# Substitutions in a minibinder against a Cyanophyceae conserved domain protein

The target is a conserved domain protein from Cyanophyceae, possibly a single domain of it.

Target sequence: MNPLPPPAYPYQFRALGLIKGSLKSIPQTYAQATLVAADGVEYPATPGRAELLRPFTYCIESGHTYWYYVQPQPRSGGTLGLSVIRILALPEEEQDPDLDEPFLPAPEDVEEGFNIRGIVEPHDGFIWVTVRRKPQGNKQFPPLQLRLEGFLPGAVAGEFWDLLAEREGHKLLLVDGSRLLTAVA

Starting binder sequence: SEEEEEEAEELREEMQELAPELKERLGEEKGERALALFAKEFKDDPEPALKFMKALLNGEITKDQIEQMLAGSGEDEDDPDDNFEPEEELQ

All structures and binding effects described here are computed and await experimental confirmation.

## Round 1: phenylalanine 42 to tyrosine, proline 86 to serine, glutamate 88 to lysine

With these substitutions, the binder is predicted to bind better. In its second helix, Tyr42 preserves phenylalanine's packing against target Leu53 and Arg54 and adds hydrogen bonds to the target backbone at Ala50, Glu51, Leu53 and Arg54. In the binder's tail, Ser86 adds target Gln12 to its contact with Tyr9, while Lys88 only grazes target Tyr11. The new hydroxyl at 42 plausibly helps, although its effect is not isolated. All three are carried forward.

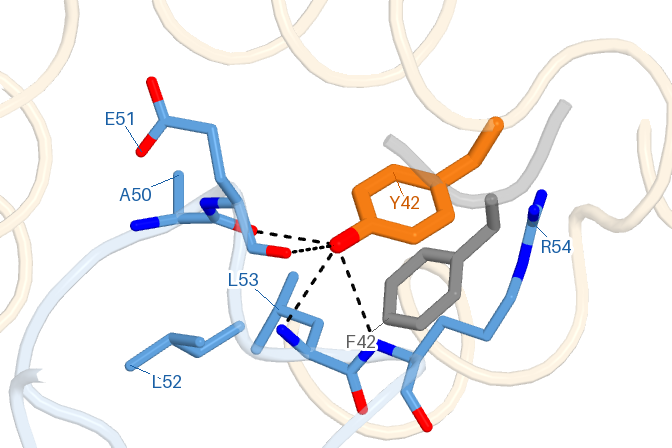
Phenylalanine 42 to tyrosine beside target Ala50 to Arg54, with the old side chain gray, the new one orange and target residues blue. These views use one predicted model apiece and draw its polar contacts as dashes; the text goes by what most predictions agree on, which may be fewer bonds.

## Round 2: proline 48 to histidine

Predicted binding is reduced, and proline stays. In the binder's third helix, Pro48 rests against target Leu53 and Arg54; histidine instead hydrogen-bonds to target Tyr30 and Thr57. Binder Phe38 and Tyr42 also lose contacts, suggesting that the larger, polar ring disturbs a snug patch.

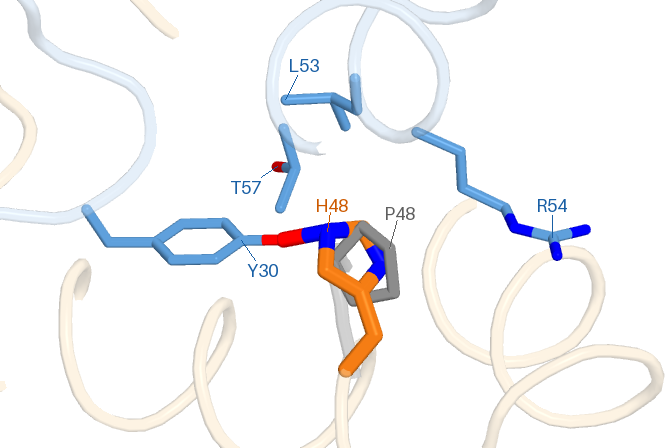
Proline 48 to histidine, with target Tyr30, Leu53, Arg54 and Thr57.

## Round 3: glycine 72 to arginine, glutamate 85 to serine

This pair is predicted to bind better than the best design so far and is retained. In the binder's fourth helix, Gly72 scarcely reaches the target, whereas arginine hydrogen-bonds to target Gln71 and the Gly48 backbone and lies against Arg49 despite their like charges. Ser85 keeps the tail's backbone bonds to target Gln12, Phe13 and Arg132, trading packing on Arg133 and Lys134 for a hydrogen bond to the Arg133 backbone. Either substitution could account for the gain.

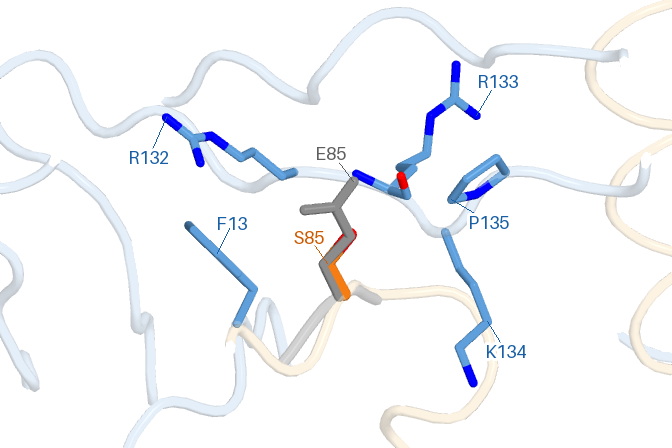
Glutamate 85 to serine, with target Phe13 and Arg132 to Pro135.

## Round 4: methionine 69 to threonine, serine 86 to methionine

The resulting design is predicted to bind much worse and is set aside. Binder Met69, in the fourth helix, lies along target Pro47 to Ala50. The shorter threonine forms hydrogen bonds there but stops packing against Pro47 and Ala50. Binder Met86 touches the same residues as serine, which makes position 69 the likelier cause, although the tail also loses packing on target Phe13.

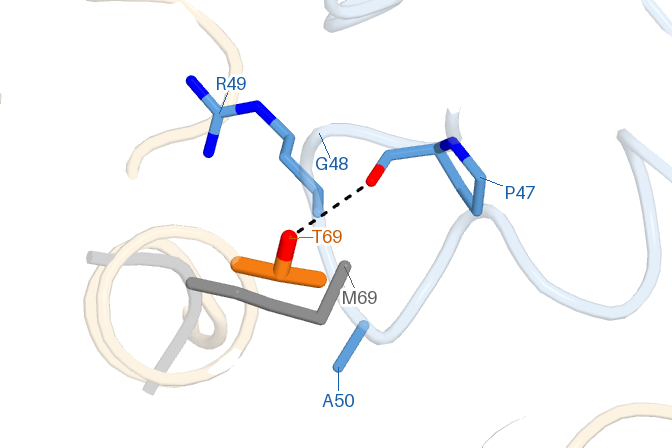
Methionine 69 to threonine, with target Pro47 to Ala50.

## Round 5: tyrosine 42 to serine, aspartate 79 to glutamate, phenylalanine 84 to alanine

Predicted binding is essentially unchanged, so none is adopted. Binder Ser42 and Glu79 lose steady contact with the target. Binder Ala84 leaves the pocket that phenylalanine fills, lined by target residues including Phe13, Val131 and Leu144, and instead makes backbone bonds to Phe13 and Arg132. The contacts do not explain why such losses are tolerated.

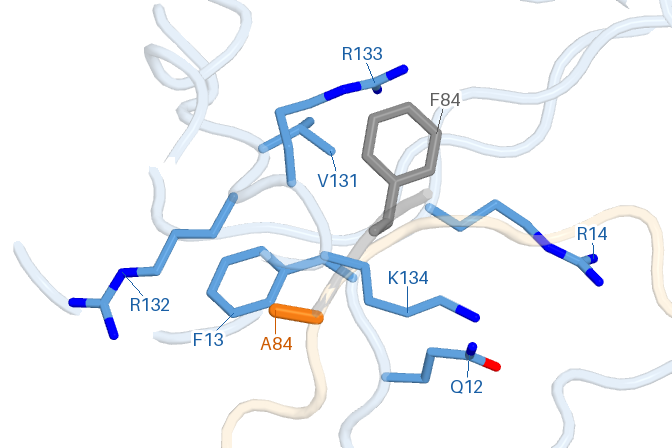
Phenylalanine 84 to alanine, with target Gln12 to Arg14 and Val131 to Lys134.

## Round 6: tyrosine 42 to phenylalanine, serine 85 to glutamate

Restoring these starting residues reduces predicted binding, and Tyr42 and Ser85 remain. Both reversions remove a hydroxyl, and with it hydrogen bonds to the target backbone, around Leu53 and at Arg133 respectively. At least one hydroxyl probably helps, though round 5 cautions against calling Tyr42 essential.

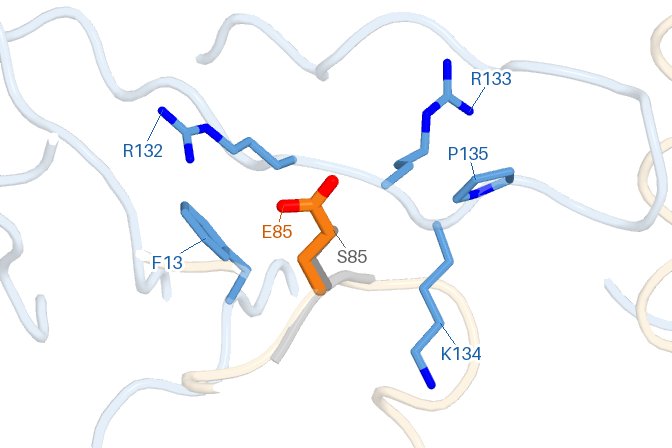
Serine 85 to glutamate, with target Phe13 and Arg132 to Pro135.

## Round 7: aspartate 64 to methionine, methionine 69 to glutamine, asparagine 83 to threonine

Predicted binding is greatly reduced, and all three are dropped. In the binder's fourth helix, Met64 forfeits aspartate's salt bridge to target Arg133, while the polar Gln69 hydrogen-bonds to the target Pro47 backbone but loses Ala50. Binder Thr83 preserves the bonds to target Gln71 and Lys134, so the helix substitutions are the likelier causes.

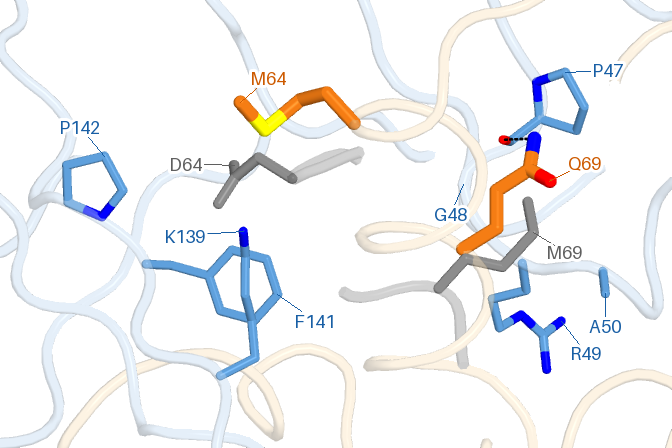
Methionine 69 to glutamine and aspartate 64 to methionine, with target Pro47 to Ala50, Lys139 and Phe141.

## Round 8: methionine 69 to serine

Serine is predicted to bind worse, so methionine is kept. A hydrogen bond to the target Ala50 backbone replaces all the packing along Pro47 to Ala50, and binder Arg72 loses its bonds to target Gly48 and Gln71. This isolated substitution suggests, in line with rounds 4 and 7, that the site prefers a long, nonpolar side chain.

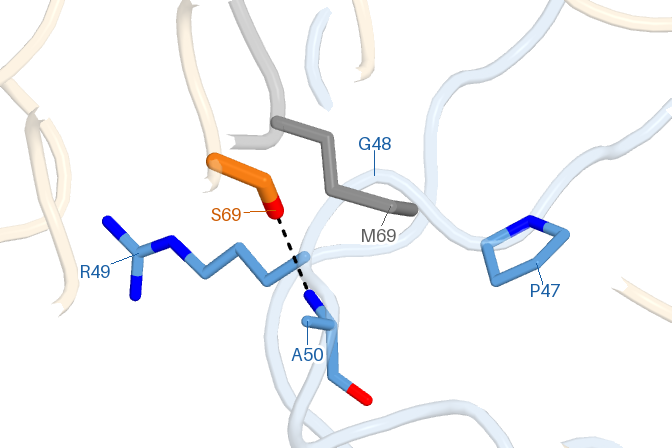
Methionine 69 to serine, with target Pro47 to Ala50.

## Round 9: glutamine 91 to glutamate

This substitution leaves predicted binding about the same and is not kept. The binder's last residue only brushes target Leu181 as glutamine and has no stable partner as glutamate, so its charge probably matters little.

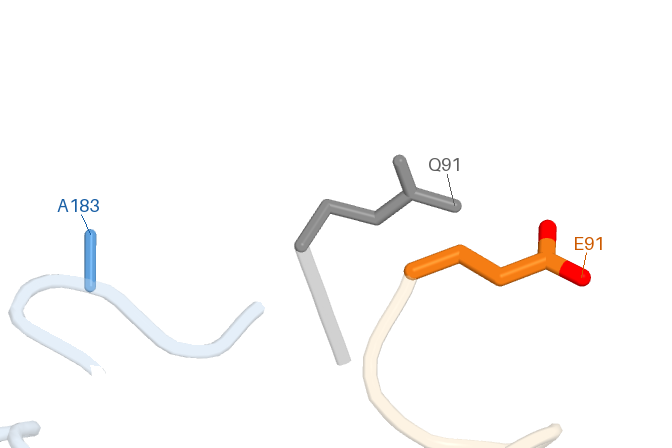
Glutamine 91 to glutamate, with target Ala183.

## Round 10: glutamate 67 to leucine

Predicted binding holds steady, and glutamate remains. In the binder's fourth helix, leucine gives up the salt bridge to target Lys139 but packs against that residue and Phe141. Binder Asp64 takes over the salt bridge, which may compensate.

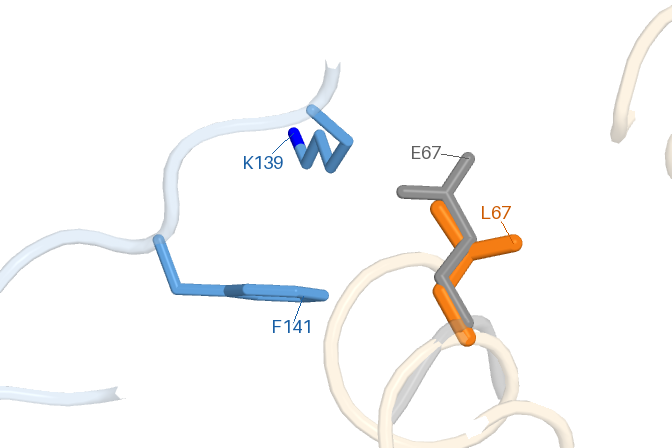
Glutamate 67 to leucine, with target Lys139 and Phe141.

## Round 11: glycine 74 to arginine

The arginine variant is predicted to bind worse and is discarded. In the loop after the binder's fourth helix, the Gly74 backbone hydrogen-bonds to target Glu51. Arginine loses that bond and only skims target Gln136, perhaps because the loop needs glycine's small size or flexibility.

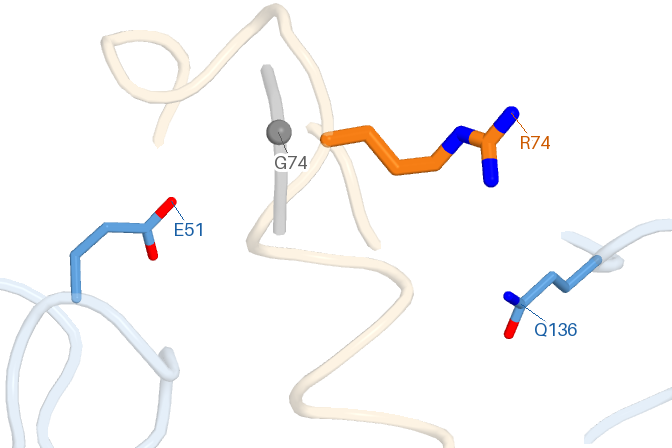
Glycine 74 to arginine, with target Glu51 and Gln136.

## Round 12: lysine 51 to arginine

There is no appreciable change in predicted binding, so lysine stays. Both long, basic side chains reach from the binder's third helix to lie against target Tyr30. Arginine's extra hydrogen bond to the Tyr30 backbone brings no evident benefit.

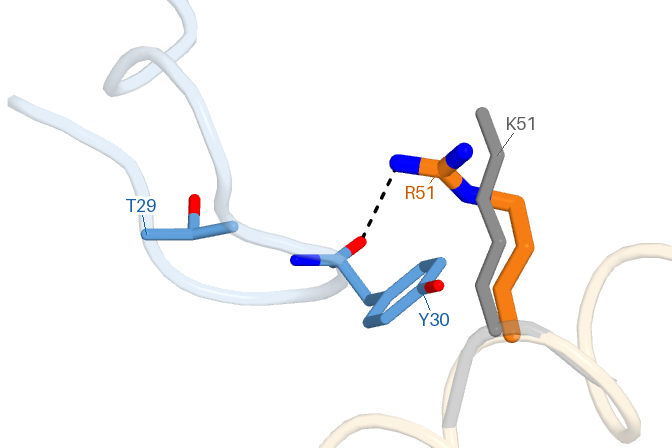
Lysine 51 to arginine, with target Thr29 and Tyr30.

## Round 13: alanine 49 to methionine, lysine 54 to serine, isoleucine 61 to arginine

This combination is predicted to bind far worse and is abandoned. In the binder's third helix, Met49 finds no steady partner and Ser54 loses lysine's packing on target Tyr30. Binder loop residue 61 still touches target Ala31 as arginine and adds hydrogen bonds to the Tyr30 and Ala31 backbone. Binder Pro48 and Phe52 lose target Leu53 and Pro47 respectively, suggesting a shifted helix that no single substitution can be blamed for.

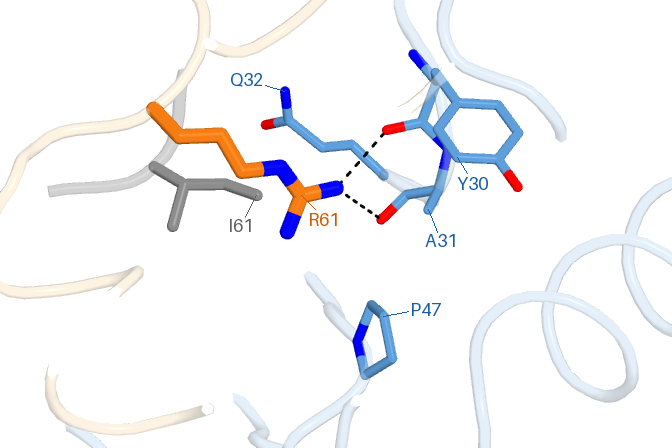
Isoleucine 61 to arginine, with target Tyr30 to Gln32 and Pro47.

## Round 14: aspartate 45 to glutamate, lysine 54 to tyrosine, alanine 71 to asparagine

Together these sharply reduce predicted binding, and none is retained. Binder Glu45 keeps the salt bridge to target Arg54, binder Tyr54 still meets target Tyr30, and binder Asn71 adds a hydrogen bond to target Gln136. These contacts do not explain the decline, although binder Pro48 slipping off target Leu53 and Arg54 may contribute.

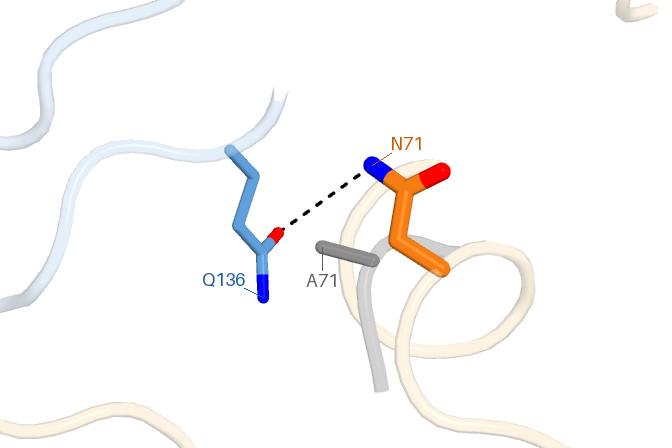
Alanine 71 to asparagine, with target Gln136.

## Round 15: proline 80 to tyrosine

Predicted binding is about level with the best design so far, which keeps proline. The larger ring in the binder's tail extends contact from target Leu16 to Pro5, Tyr69, Ile85 and Arg86. Losing the backbone bond to target Gln71, along with binder Phe84's contact with target Leu144, may offset this.

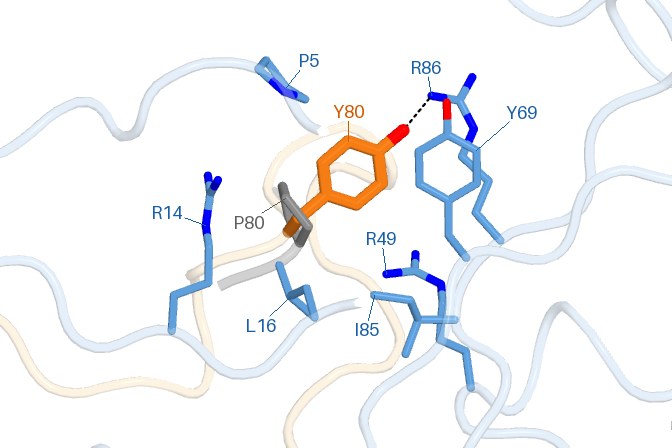
Proline 80 to tyrosine, with target Pro5, Leu16, Tyr69, Ile85 and Arg86.

## Round 16: aspartate 82 to glycine

Predicted binding is greatly improved, and glycine is carried forward. This tail position keeps its backbone bond to target Lys134 but loses a salt bridge to target Arg49, so its own contacts do not explain the gain. Glycine may permit a more comfortable backbone turn or ease repulsion among the binder's neighboring acidic residues.

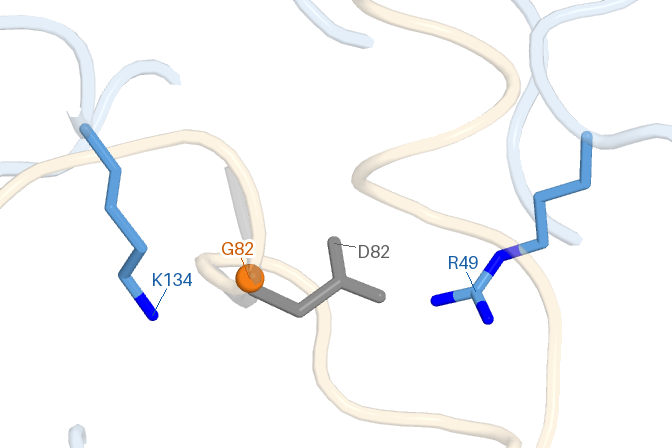
Aspartate 82 to glycine, with target Arg49 and Lys134.

## Round 17: glutamate 77 to asparagine, leucine 90 to valine

The pair makes little difference to predicted binding and is not adopted. In the binder's tail, Asn77 gains packing and a backbone hydrogen bond with target Arg49, which glutamate hardly touches. The shorter Val90 leaves leucine's hydrophobic site among target Tyr11, Phe160, Leu181 and Val184. The effects may cancel, or both may be small.

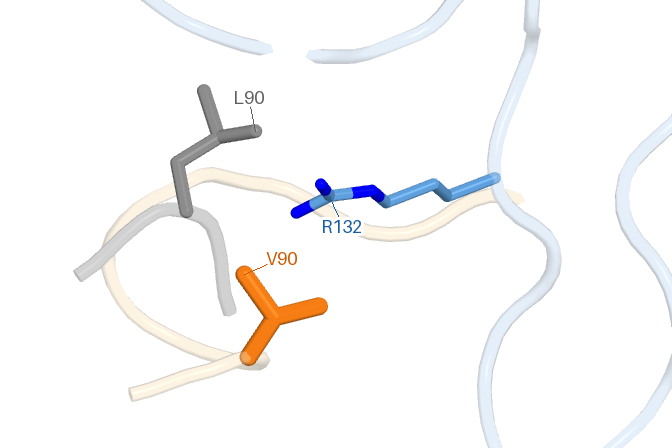
Leucine 90 to valine near target Arg132, with the old binder laid onto the new pose.

## The final design and what the target favors

The best design overall comes from round 16 and carries Tyr42, Arg72, Gly82, Ser85, Ser86 and Lys88. It is predicted to bind far better than the starting design, with a confidently modelled interface.

Final binder sequence: SEEEEEEAEELREEMQELAPELKERLGEEKGERALALFAKEYKDDPEPALKFMKALLNGEITKDQIEQMLARSGEDEDDPDGNFSSEKELQ

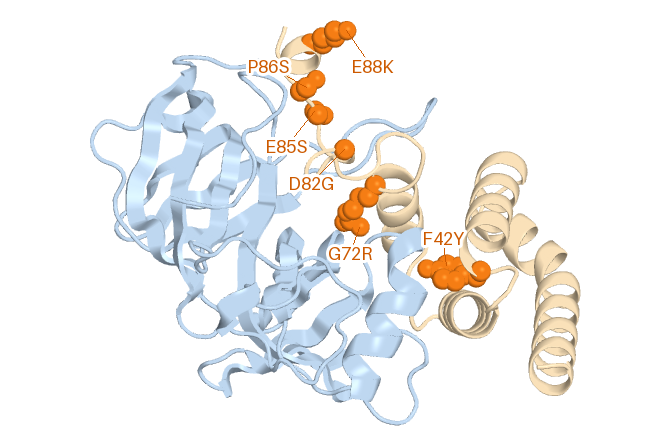
The final complex, with the target pale blue, the binder pale orange and side chains that differ from the start as orange spheres.

The predictions favor a binder whose helices cover target Pro47 to Arg54 while its tail forms backbone bonds with target Phe13, Arg132 and Lys134. Single substitutions give the clearest guidance: a compact proline at binder position 48, a long, nonpolar methionine at 69, and glycine at 74 and 82. Tyr42, Arg72 and Ser85, which hydrogen-bond to the target backbone, are favored only on the evidence of combined substitutions. Binder positions 51, 67, 80 and 91 tolerate the alternatives tried, and the well-packed Phe84 and Leu90 are not shown to be indispensable.

The predictions argue against polar replacements at binder position 69, arginine at 74 and changes that pull Pro48 away from target Leu53. An added hydrogen bond or salt bridge is not in itself a reliable sign of better predicted binding.